# Substitutions in a nanobody directed at the Pseudomonas carbon storage regulator

The nanobody covered a surface of the Pseudomonas carbon storage regulator made up of several β-strands, their adjoining loops and part of a helix. All structures and binding outcomes described here were computed, and none was measured in the laboratory.

Target sequence: MMILLDPGSGLAVNPQDISTMRIDQVQSYEGVVLLLQIRMRTGEQLTISGHRDRPVSLLHKQLLEAK

Starting nanobody sequence: EVQLLESGGGEVQPGGSLRLSCAASGFTFSSFDMSWYRQAPGKQREWVSTIDTSGRTRYAESVKGRFTISRDNAKNTLYLQMSSLRAEDTAVYYCAAEKKLPGFGPDEPGWSLYYWGQGTLVTVKP

The two are predicted to dock like this:
């Protein structure tokens, strides 16, 4: 059920507690970066980016499929 | 609870100067790369400058020589000194904190977690 984001701190997200998700773009020092914006049902917002070899579209899909 | 609160925005004449501040709380400030981004009306949010955990600075080409980023880890505060301001610098300026998360192996790099402030408006009058 939980998706682990940070093994060091144990940060994890319960997909059932997500209210909305979207992908935005920003211009960064490394070029255009995709950001996954996650709003939790509590109102808390998480913003996550990936790497060229691990894009946030993979995490977006994982969170959608986990229900 | 992570909070980033920007201040110091306002109206200024071309060639003028402003100093932006971003007060941070709810995380270990010294362990995050800190950045400024900006977004002009109708445009994509764009990177302005970053100061990393070692104090090394980087700047977008459009602001080099005019803007100076700094941080005070004792006060949990990020700064942007803006000089020689131009009309194209008009934007909402956002404070951002980035934590690169560890990957799950050498070929599986981790995610980056970003926190954003609400922004402070800088207007450079024509």
């Amino acid at each position: 059920m939980m998706i682990l984001l940070d093994p060091g701190s144990g940060l994890a997200v319960n997909p059932q507690d997500i209210s909305t998700m979207r992908i935005d773009q920003v211009q960064s020092y490394e070029g255009v970066v995709l950001l996954l914006q996650i709003r939790m049902r509590t109102g808390e917002q998480l913003t996550i980016s990936g790497h060229r070899d691990r894009p946030v579209s993979l995490l977006h899909k994982q969170l959608l499929e986990a229900k | 609870e992570v909070q980033l609160l920007e201040s110091g925005g306002g109206e200024v004449q071309p060639g003028g100067s402003l100093r932006l501040s971003c007060a941070a709380s709810g995380f270990t400030f010294s362990s995050f790369d800190m950045s400024w981004y900006r977004q002009a009306p109708g445009k994509q949010r764009e990177w302005v400058s970053t100061i990393d955990t070692s104090g090394r600075t980087r700047y977008a080409e459009s602001v080099k020589g005019r803007f100076t980023i700094s941080r005070d880890n004792a006060k949990n505060t990020l700064y942007l000194q803006m000089s020689s301001l131009r009309a194209e610098d008009t934007a909402v300026y956002y404070c951002a904190a980035e934590k690169k998360l560890p990957g799950f192996g050498p070929d599986e790099p981790g995610w980056s977690l970003y926190y954003w402030g609400q922004g402070t408006l800088v207007t450079v009058k024509p």

Residues are numbered sequentially along each chain, without an antibody numbering scheme. In the starting complex, binder framework residues Tyr37, Gln44, Arg45 and Trp47, together with Arg58 of CDR2, lay along target Gln25 to Tyr29. The long CDR3 loop reached target Asp6, Pro7, Leu35 and the stretch from Thr47 to Leu59. Each step modified the baseline, meaning the best design up to that point, and was compared with it.

## Step 1: Leu101Asn and Trp111Asp

In CDR3, Leu101 rested against target Asp6, while Trp111 lay among target Ile48, Gly50, Arg54, Pro55, Val56 and Leu59. Replacing them with asparagine and aspartate, respectively, made predicted affinity much lower, and the starting design was kept. The variant could not be placed reliably on the target. Exchanging an indole for a carboxylate in a largely hydrophobic site was probably costly, although the effects of the two substitutions were not separated.

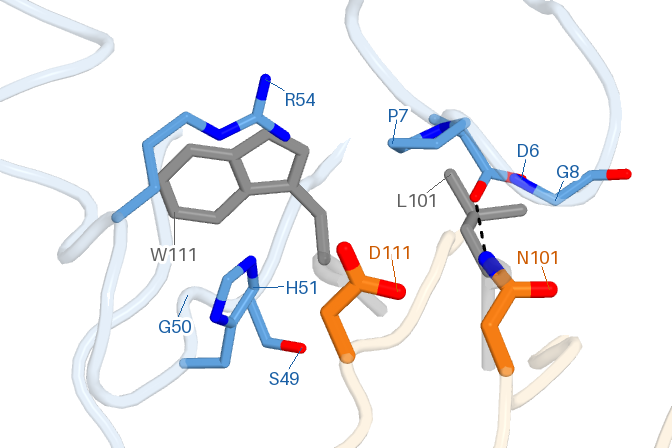
Trp111Asp and Leu101Asn near target Asp6, Gly50 and Arg54, with old side chains in gray, new ones in orange and target residues in blue. Throughout, dashed lines are the polar contacts of just the one model drawn; the description keeps to bonds found in a majority of the models.

## Step 2: Leu113His

Histidine replaced CDR3 Leu113, which only grazed target Leu11, Leu46, Thr47 and Ile48. Predicted affinity decreased, and the substitution was dropped. No dependable binding geometry emerged. These mostly aliphatic surroundings may suit leucine better than a polar ring, even though the original contact was light.

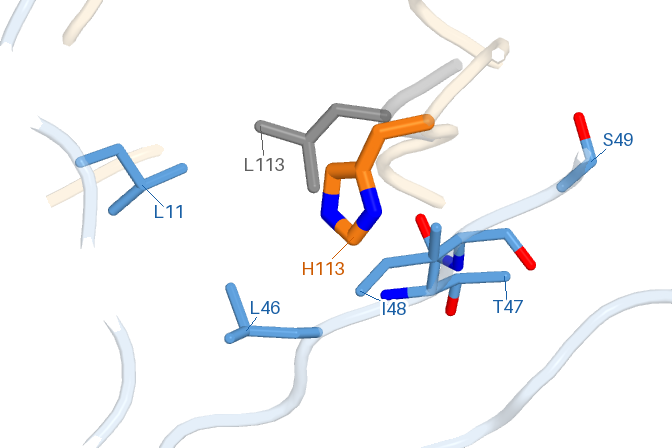
Leu113His, overlaid on the baseline pose, beside target Leu11, Leu46 and Ile48.

## Step 3: Leu101Trp

Binder Leu101, in contact with target Asp6, was enlarged to tryptophan. This was predicted to impair binding, so leucine stayed. The arrangement of the resulting complex was uncertain, but a bulky indole plausibly needed more room than the site offered.

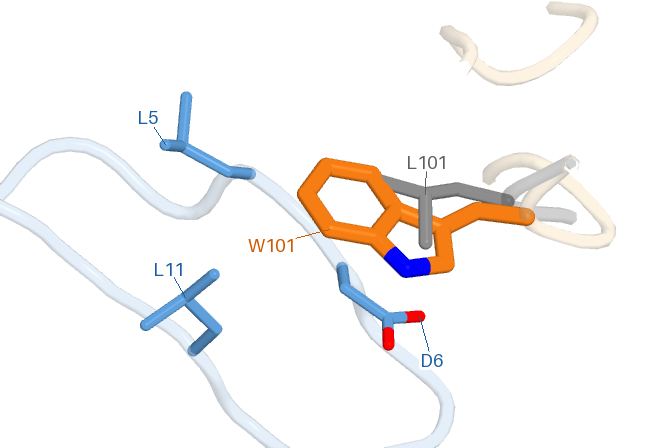
Leu101Trp with target Leu5, Asp6 and Leu11.

## Step 4: Pro109His

Pro109 of CDR3 touched target His51 and formed a backbone hydrogen bond with target Arg54. With histidine in its place, predicted affinity was about the same, and the baseline was retained.

His109 lay against target His51, and the backbone hydrogen bond now involved that residue. Binder Gly110 also gained a bond to His51, and binder Glu46 met target Gln27. Meanwhile, binder Gln44 lost contact with target Gln25 and Val26, as did binder Trp111 with target Gly50. The gains and losses may have offset each other.

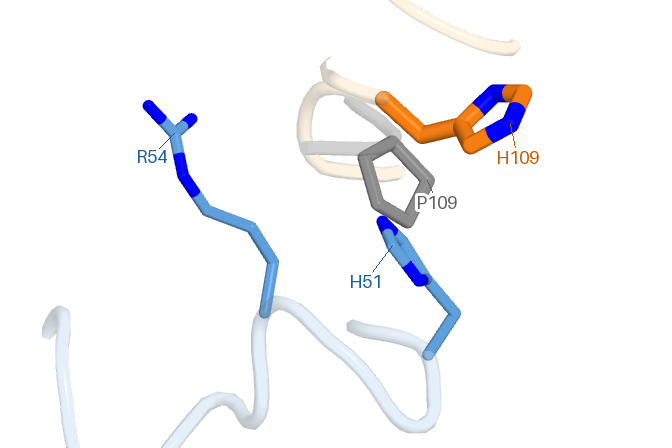
Pro109His with target His51 and Arg54.

## Step 5: Pro102Gly

Glycine was substituted for CDR3 Pro102, which brushed target Asp6, Pro7 and Gly8. Predicted affinity increased, and the variant became the baseline. Gly102 made a backbone hydrogen bond with target Asp6. Proline has a constrained backbone and no amide hydrogen, so glycine probably supplied the flexibility or the donor that this bond required.

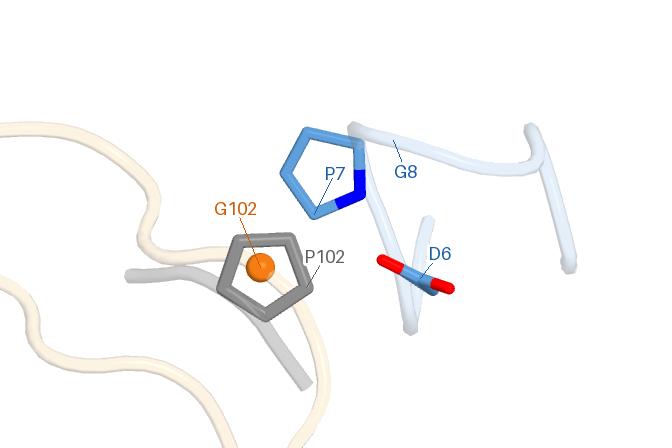
Pro102Gly beside target Asp6, Pro7 and Gly8.

## Step 6: Glu108Gly and Leu113Phe

CDR3 Glu108, which lay against target Arg54, became glycine, and Leu113, at the margin of target Leu46, Thr47 and Ile48, became phenylalanine. The pair was predicted to impair binding severely and was discarded. No well-defined complex was obtained. Removing an acidic group near arginine, or forcing a rigid ring into the space of a leucine, could each have contributed.

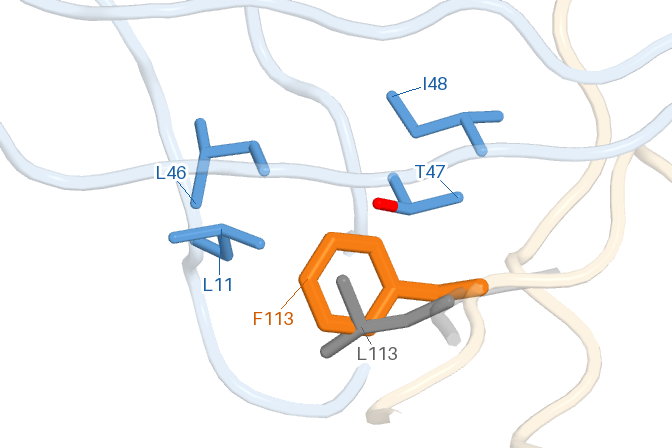
Leu113Phe with target Leu11, Leu46, Thr47 and Ile48.

## Step 7: Phe104Glu and Asp107Ser

Phe104 of CDR3 contacted target Leu4, Leu5 and Pro7, whereas binder Asp107 had no persistent target partner. Changing them to glutamate and serine left predicted affinity essentially unchanged, and neither was adopted. Glu104 only skimmed target Leu4 and Pro7, and Ser107 remained unengaged. The aromatic contacts apparently mattered little, unless the serine compensated for their loss.

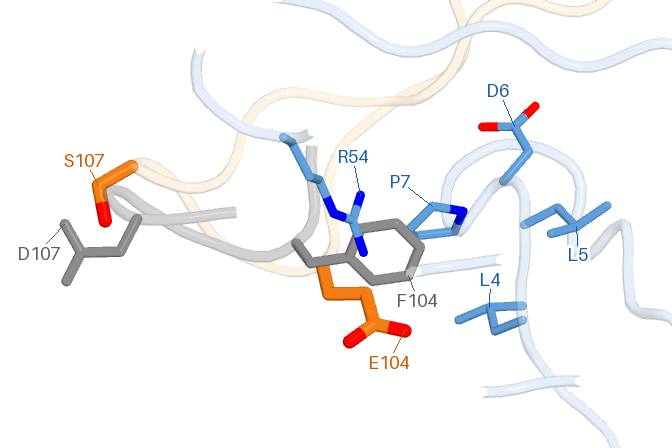
Phe104Glu and Asp107Ser with target Leu4, Leu5, Pro7 and Arg54.

## Step 8: Leu101Phe

Phenylalanine took the place of binder Leu101, next to target Asp6. A large decrease in predicted affinity followed, and the baseline stood. The variant had no reliably modelled orientation. Together with the tryptophan result, this suggested that the site accommodated aromatic rings poorly. Size alone was an incomplete explanation, since the smaller ring cost more, albeit on a different baseline.

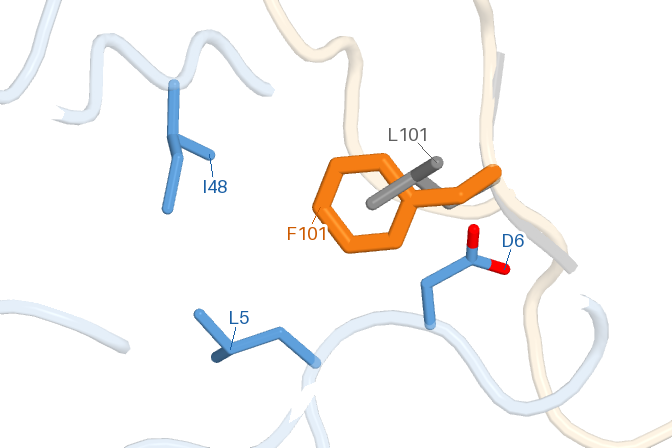
Leu101Phe with target Leu5, Asp6 and Ile48.

## Step 9: Ser112Ile

Ser112 of CDR3, joined to target Ser49 by a hydrogen bond between their backbones, was changed to isoleucine. The substitution was predicted to improve binding and was carried forward. Ile112 preserved the bond and also nestled against target Ser49. The added contact probably helped, as may the preference of β-branched residues for the extended conformation used in strand pairing.

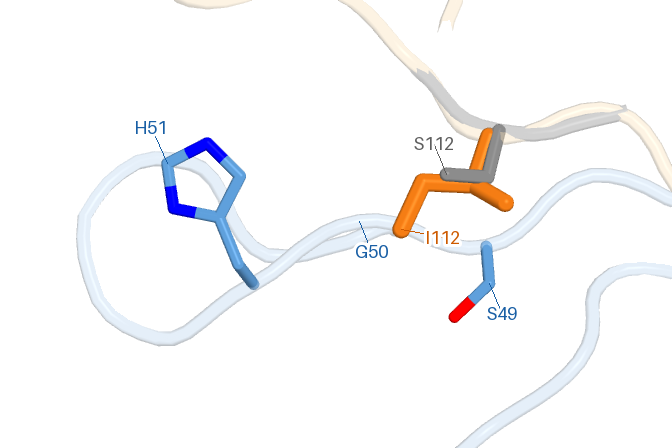
Ser112Ile beside target Ser49, Gly50 and His51.

## Step 10: Phe104Glu

Binder Phe104, now touching target Leu4, Leu5, Pro7 and Arg54, was replaced by glutamate on its own. Predicted affinity showed no appreciable change, and phenylalanine was kept. Glu104 retained only glancing contact with target Leu4 and Pro7. With no second substitution to compensate, this supported the inference that the ring contributed little net binding energy.

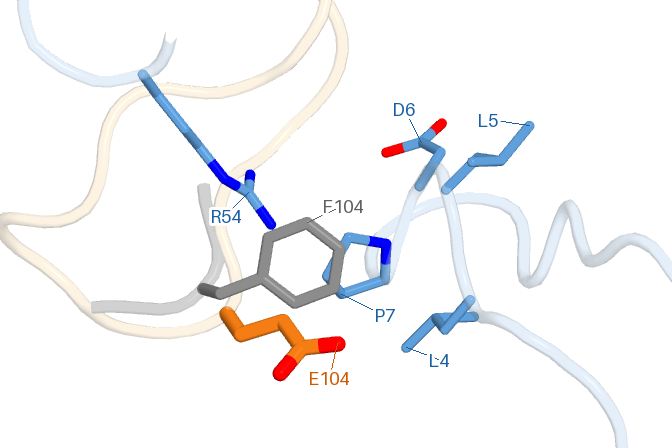
Phe104Glu with target Leu4, Leu5, Pro7 and Arg54.

## Step 11: Gly102Ser and Leu113Gly

Serine replaced binder Gly102, which hydrogen-bonded to target Asp6, and glycine replaced binder Leu113, which by now sat against target Ile48. Predicted affinity was far lower, and both substitutions were rejected. The new contacts could not be assigned with confidence. Loss of the leucine side chain may have left a hydrophobic gap and loosened the strand, but a cost from serine could not be excluded.

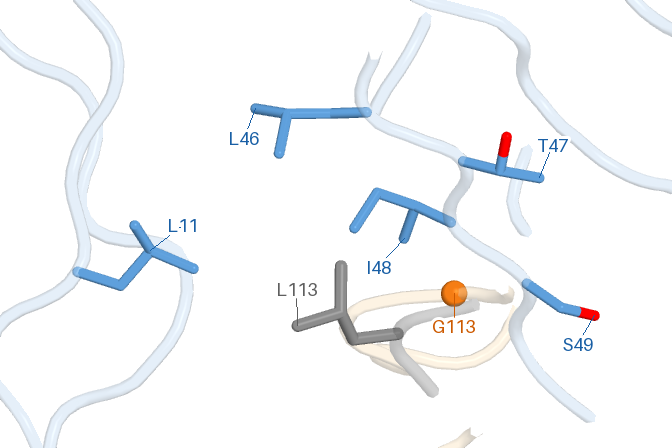
Leu113Gly, superimposed on the baseline pose, near target Leu11, Leu46 and Ile48.

## Step 12: Gly102Pro

Binder Gly102, with its backbone bond to target Asp6, was returned to the original proline. The reversion lowered predicted affinity, so glycine remained. Pro102 leaned on target Pro7 but lacked the hydrogen bond. This mirrored step 5 and suggested that the bond, or the flexibility permitting it, was worth more than the ring contact.

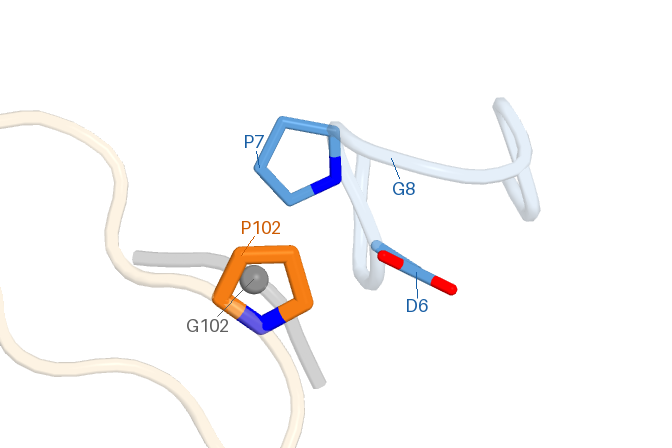
Gly102Pro beside target Asp6, Pro7 and Gly8.

## Step 13: Tyr114Pro

Tyr114 of CDR3 lay across target Leu35, Thr47 and Ser49 and shared a main-chain hydrogen bond with Thr47. When proline was introduced, predicted affinity decreased sharply, and the variant was set aside. No trustworthy bound structure resulted. Proline removes both the aromatic surface and the backbone amide hydrogen, so it probably disrupted side-chain contact and strand pairing together.

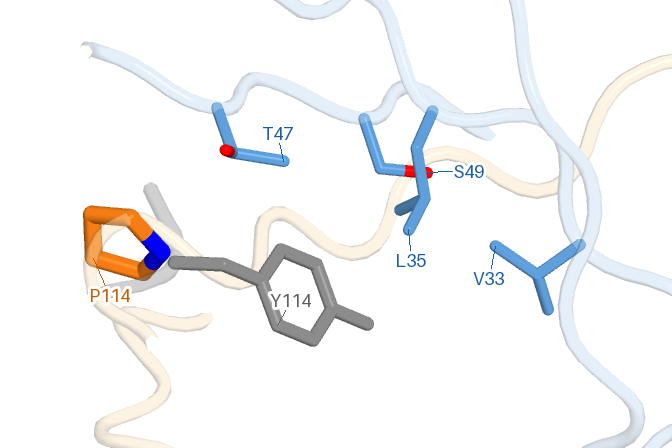
Tyr114Pro, overlaid on the baseline pose, with target Leu35, Thr47 and Ser49.

## Step 14: Leu101Thr and Gly110Arg

Binder Leu101, then contacting target Leu5 and Asp6, became threonine, and CDR3 Gly110, in faint contact with target His51 and Arg54, became arginine. The combination was predicted to impair binding greatly and was not retained.

Thr101 touched target Asp6 and hydrogen-bonded to the backbone of target Leu5. Arg110 lay against target His51 and formed a main-chain bond with it, but brought its positive charge close to target Arg52. Binder Lys99 gained a salt bridge with target Asp6, and binder Asp107 and Trp116 gained hydrogen bonds to target Arg54 and Thr47, respectively. Binder Phe104 lost contact with target Leu4, Leu5 and Pro7. Charge repulsion, reduced nonpolar contact or both may have outweighed the new polar interactions.

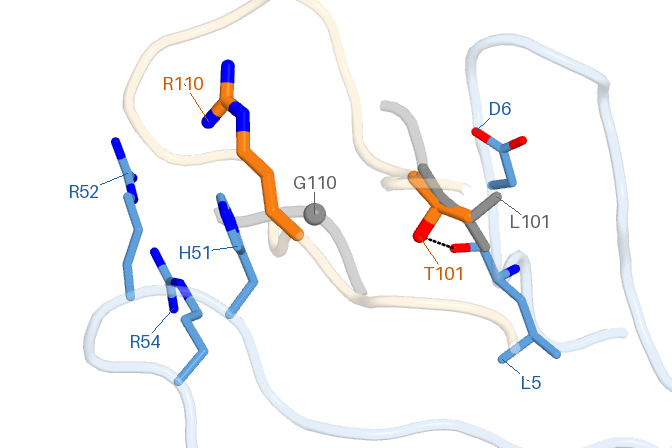
Gly110Arg and Leu101Thr with target Leu5, Asp6, His51 and Arg52.

## Step 15: Glu98Arg and Asp107Gly

Neither Glu98 nor Asp107 of CDR3 touched the target consistently. With arginine and glycine in their respective places, predicted affinity was higher, and both substitutions entered the baseline. The new residues also lacked stable target contacts, although framework Trp116 now reached target Val26. The contacts did not readily explain the result. An indirect effect on loop shape or charge was possible, and neither substitution could be credited alone.

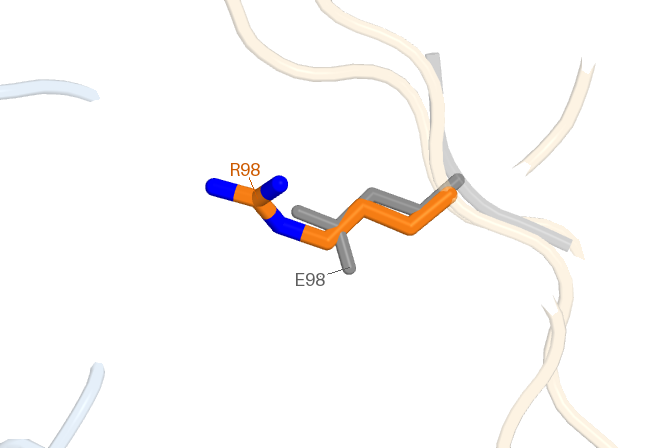
Glu98Arg, with no target residue near enough to be drawn.

## Step 16: Phe104Pro

Proline was placed at binder position 104, where phenylalanine met target Leu4, Leu5, Pro7 and Arg54. Predicted affinity stayed roughly level, and the baseline was unchanged. Pro104 kept only the contact with target Arg54, again suggesting that the aromatic ring was dispensable.

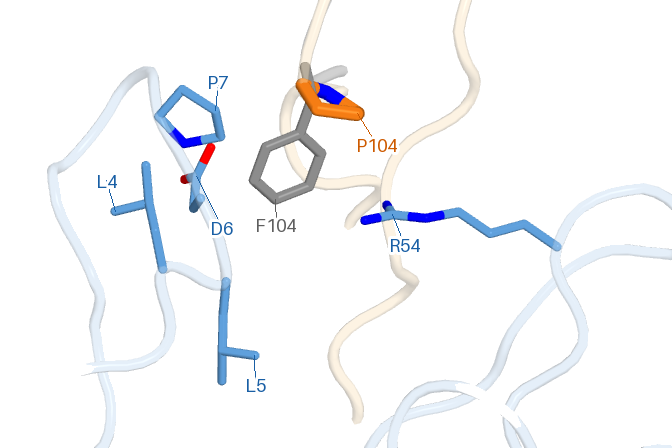
Phe104Pro with target Leu4, Leu5, Pro7 and Arg54.

## Step 17: Pro109Ser

Binder Pro109, which touched target His51 and made a backbone hydrogen bond with target Arg54, was exchanged for serine. This was predicted to have little effect on binding and was not carried forward. Ser109 reproduced both interactions, which apparently did not depend on the proline ring.

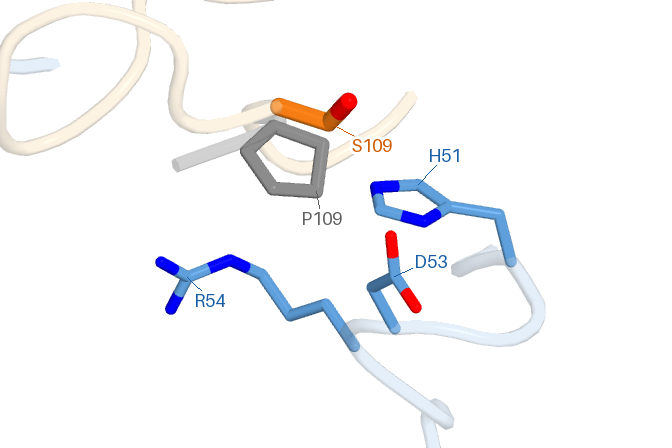
Pro109Ser near target His51, Asp53 and Arg54.

## Step 18: Phe104Tyr and Ile112Asn

Tyrosine replaced binder Phe104, which adjoined target Leu4, Leu5, Pro7 and Arg54. Asparagine replaced binder Ile112, which paired with the backbone of target Ser49 and rested against both Ser49 and His51. Predicted affinity decreased, and the baseline was kept.

Tyr104 hydrogen-bonded to the backbone of target Leu4 and kept the earlier contacts except that with Leu5. Asn112 preserved the pairing and contact with target Ser49 and added hydrogen bonds to that residue and the backbone of target Gly50, but no longer touched His51. Binder Trp116 also lost target Val26. Given the tolerance of position 104, losing isoleucine seemed the likelier cause, although this was not isolated. New hydrogen bonds may not have repaid the cost of removing polar groups from water.

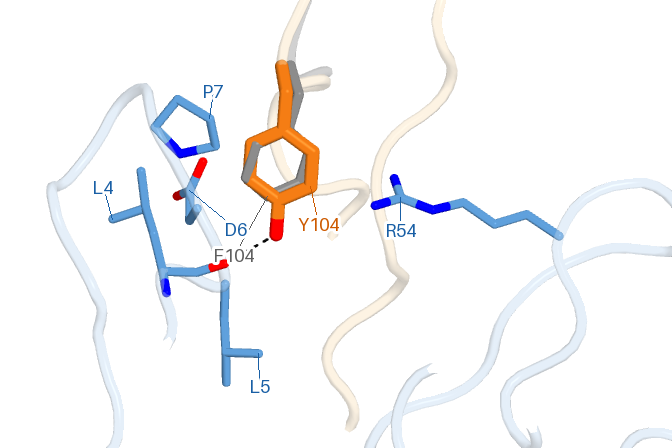
Phe104Tyr with target Leu4, Leu5, Pro7 and Arg54.

## The design with Glu98Arg, Pro102Gly, Asp107Gly and Ser112Ile

The best design overall was the baseline established in step 15. Its predicted affinity was much higher than that of the starting nanobody, and its interface was modelled with confidence.

Final nanobody sequence: EVQLLESGGGEVQPGGSLRLSCAASGFTFSSFDMSWYRQAPGKQREWVSTIDTSGRTRYAESVKGRFTISRDNAKNTLYLQMSSLRAEDTAVYYCAARKKLGGFGPGEPGWILYYWGQGTLVTVKP

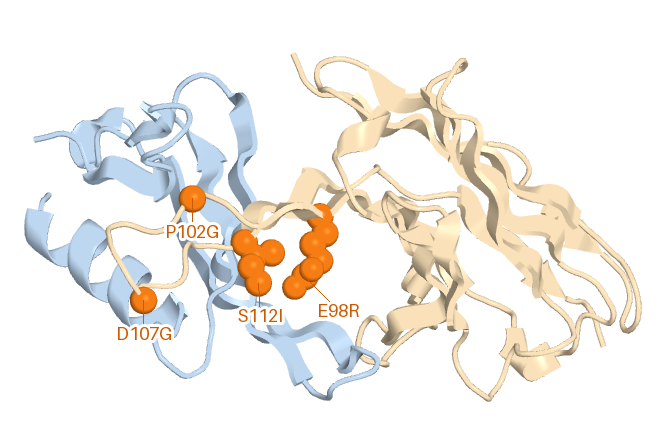
The final complex, with the target in pale blue, the binder in pale orange and side chains differing from the start as orange spheres.

## What the predictions favored

The predictions favored a CDR3 that paired with target strand Thr47 to Ser49 and surrounded it with largely nonpolar side chains. On the binder, this meant tryptophan at 111 reaching the target helix, isoleucine at 112, leucine at 113 and tyrosine at 114, although Trp111 was only ever changed alongside another residue. Near target Asp6, the preferred binder residues were an aliphatic leucine at 101 and a glycine at 102 able to form a backbone hydrogen bond. Framework Tyr37, Gln44, Arg45, Trp47 and Trp116, with CDR2 Arg58, formed the remaining interface but were never varied.

Binder positions 104 and 109 tolerated quite different side chains, and jointly replacing the acidic residues at 98 and 107 with arginine and glycine was favored for unclear reasons. The predictions argued against aromatic rings at 101, proline at 102 or 114, and histidine at 113. Less certainly, because the evidence came from paired substitutions, they disfavored small polar residues at 101, arginine at 110 near target Arg52, aspartate at 111, asparagine at 112, and glycine or phenylalanine at 113. Overall, they favored preserving backbone pairing and nonpolar fit over trading either for additional polar side-chain contacts.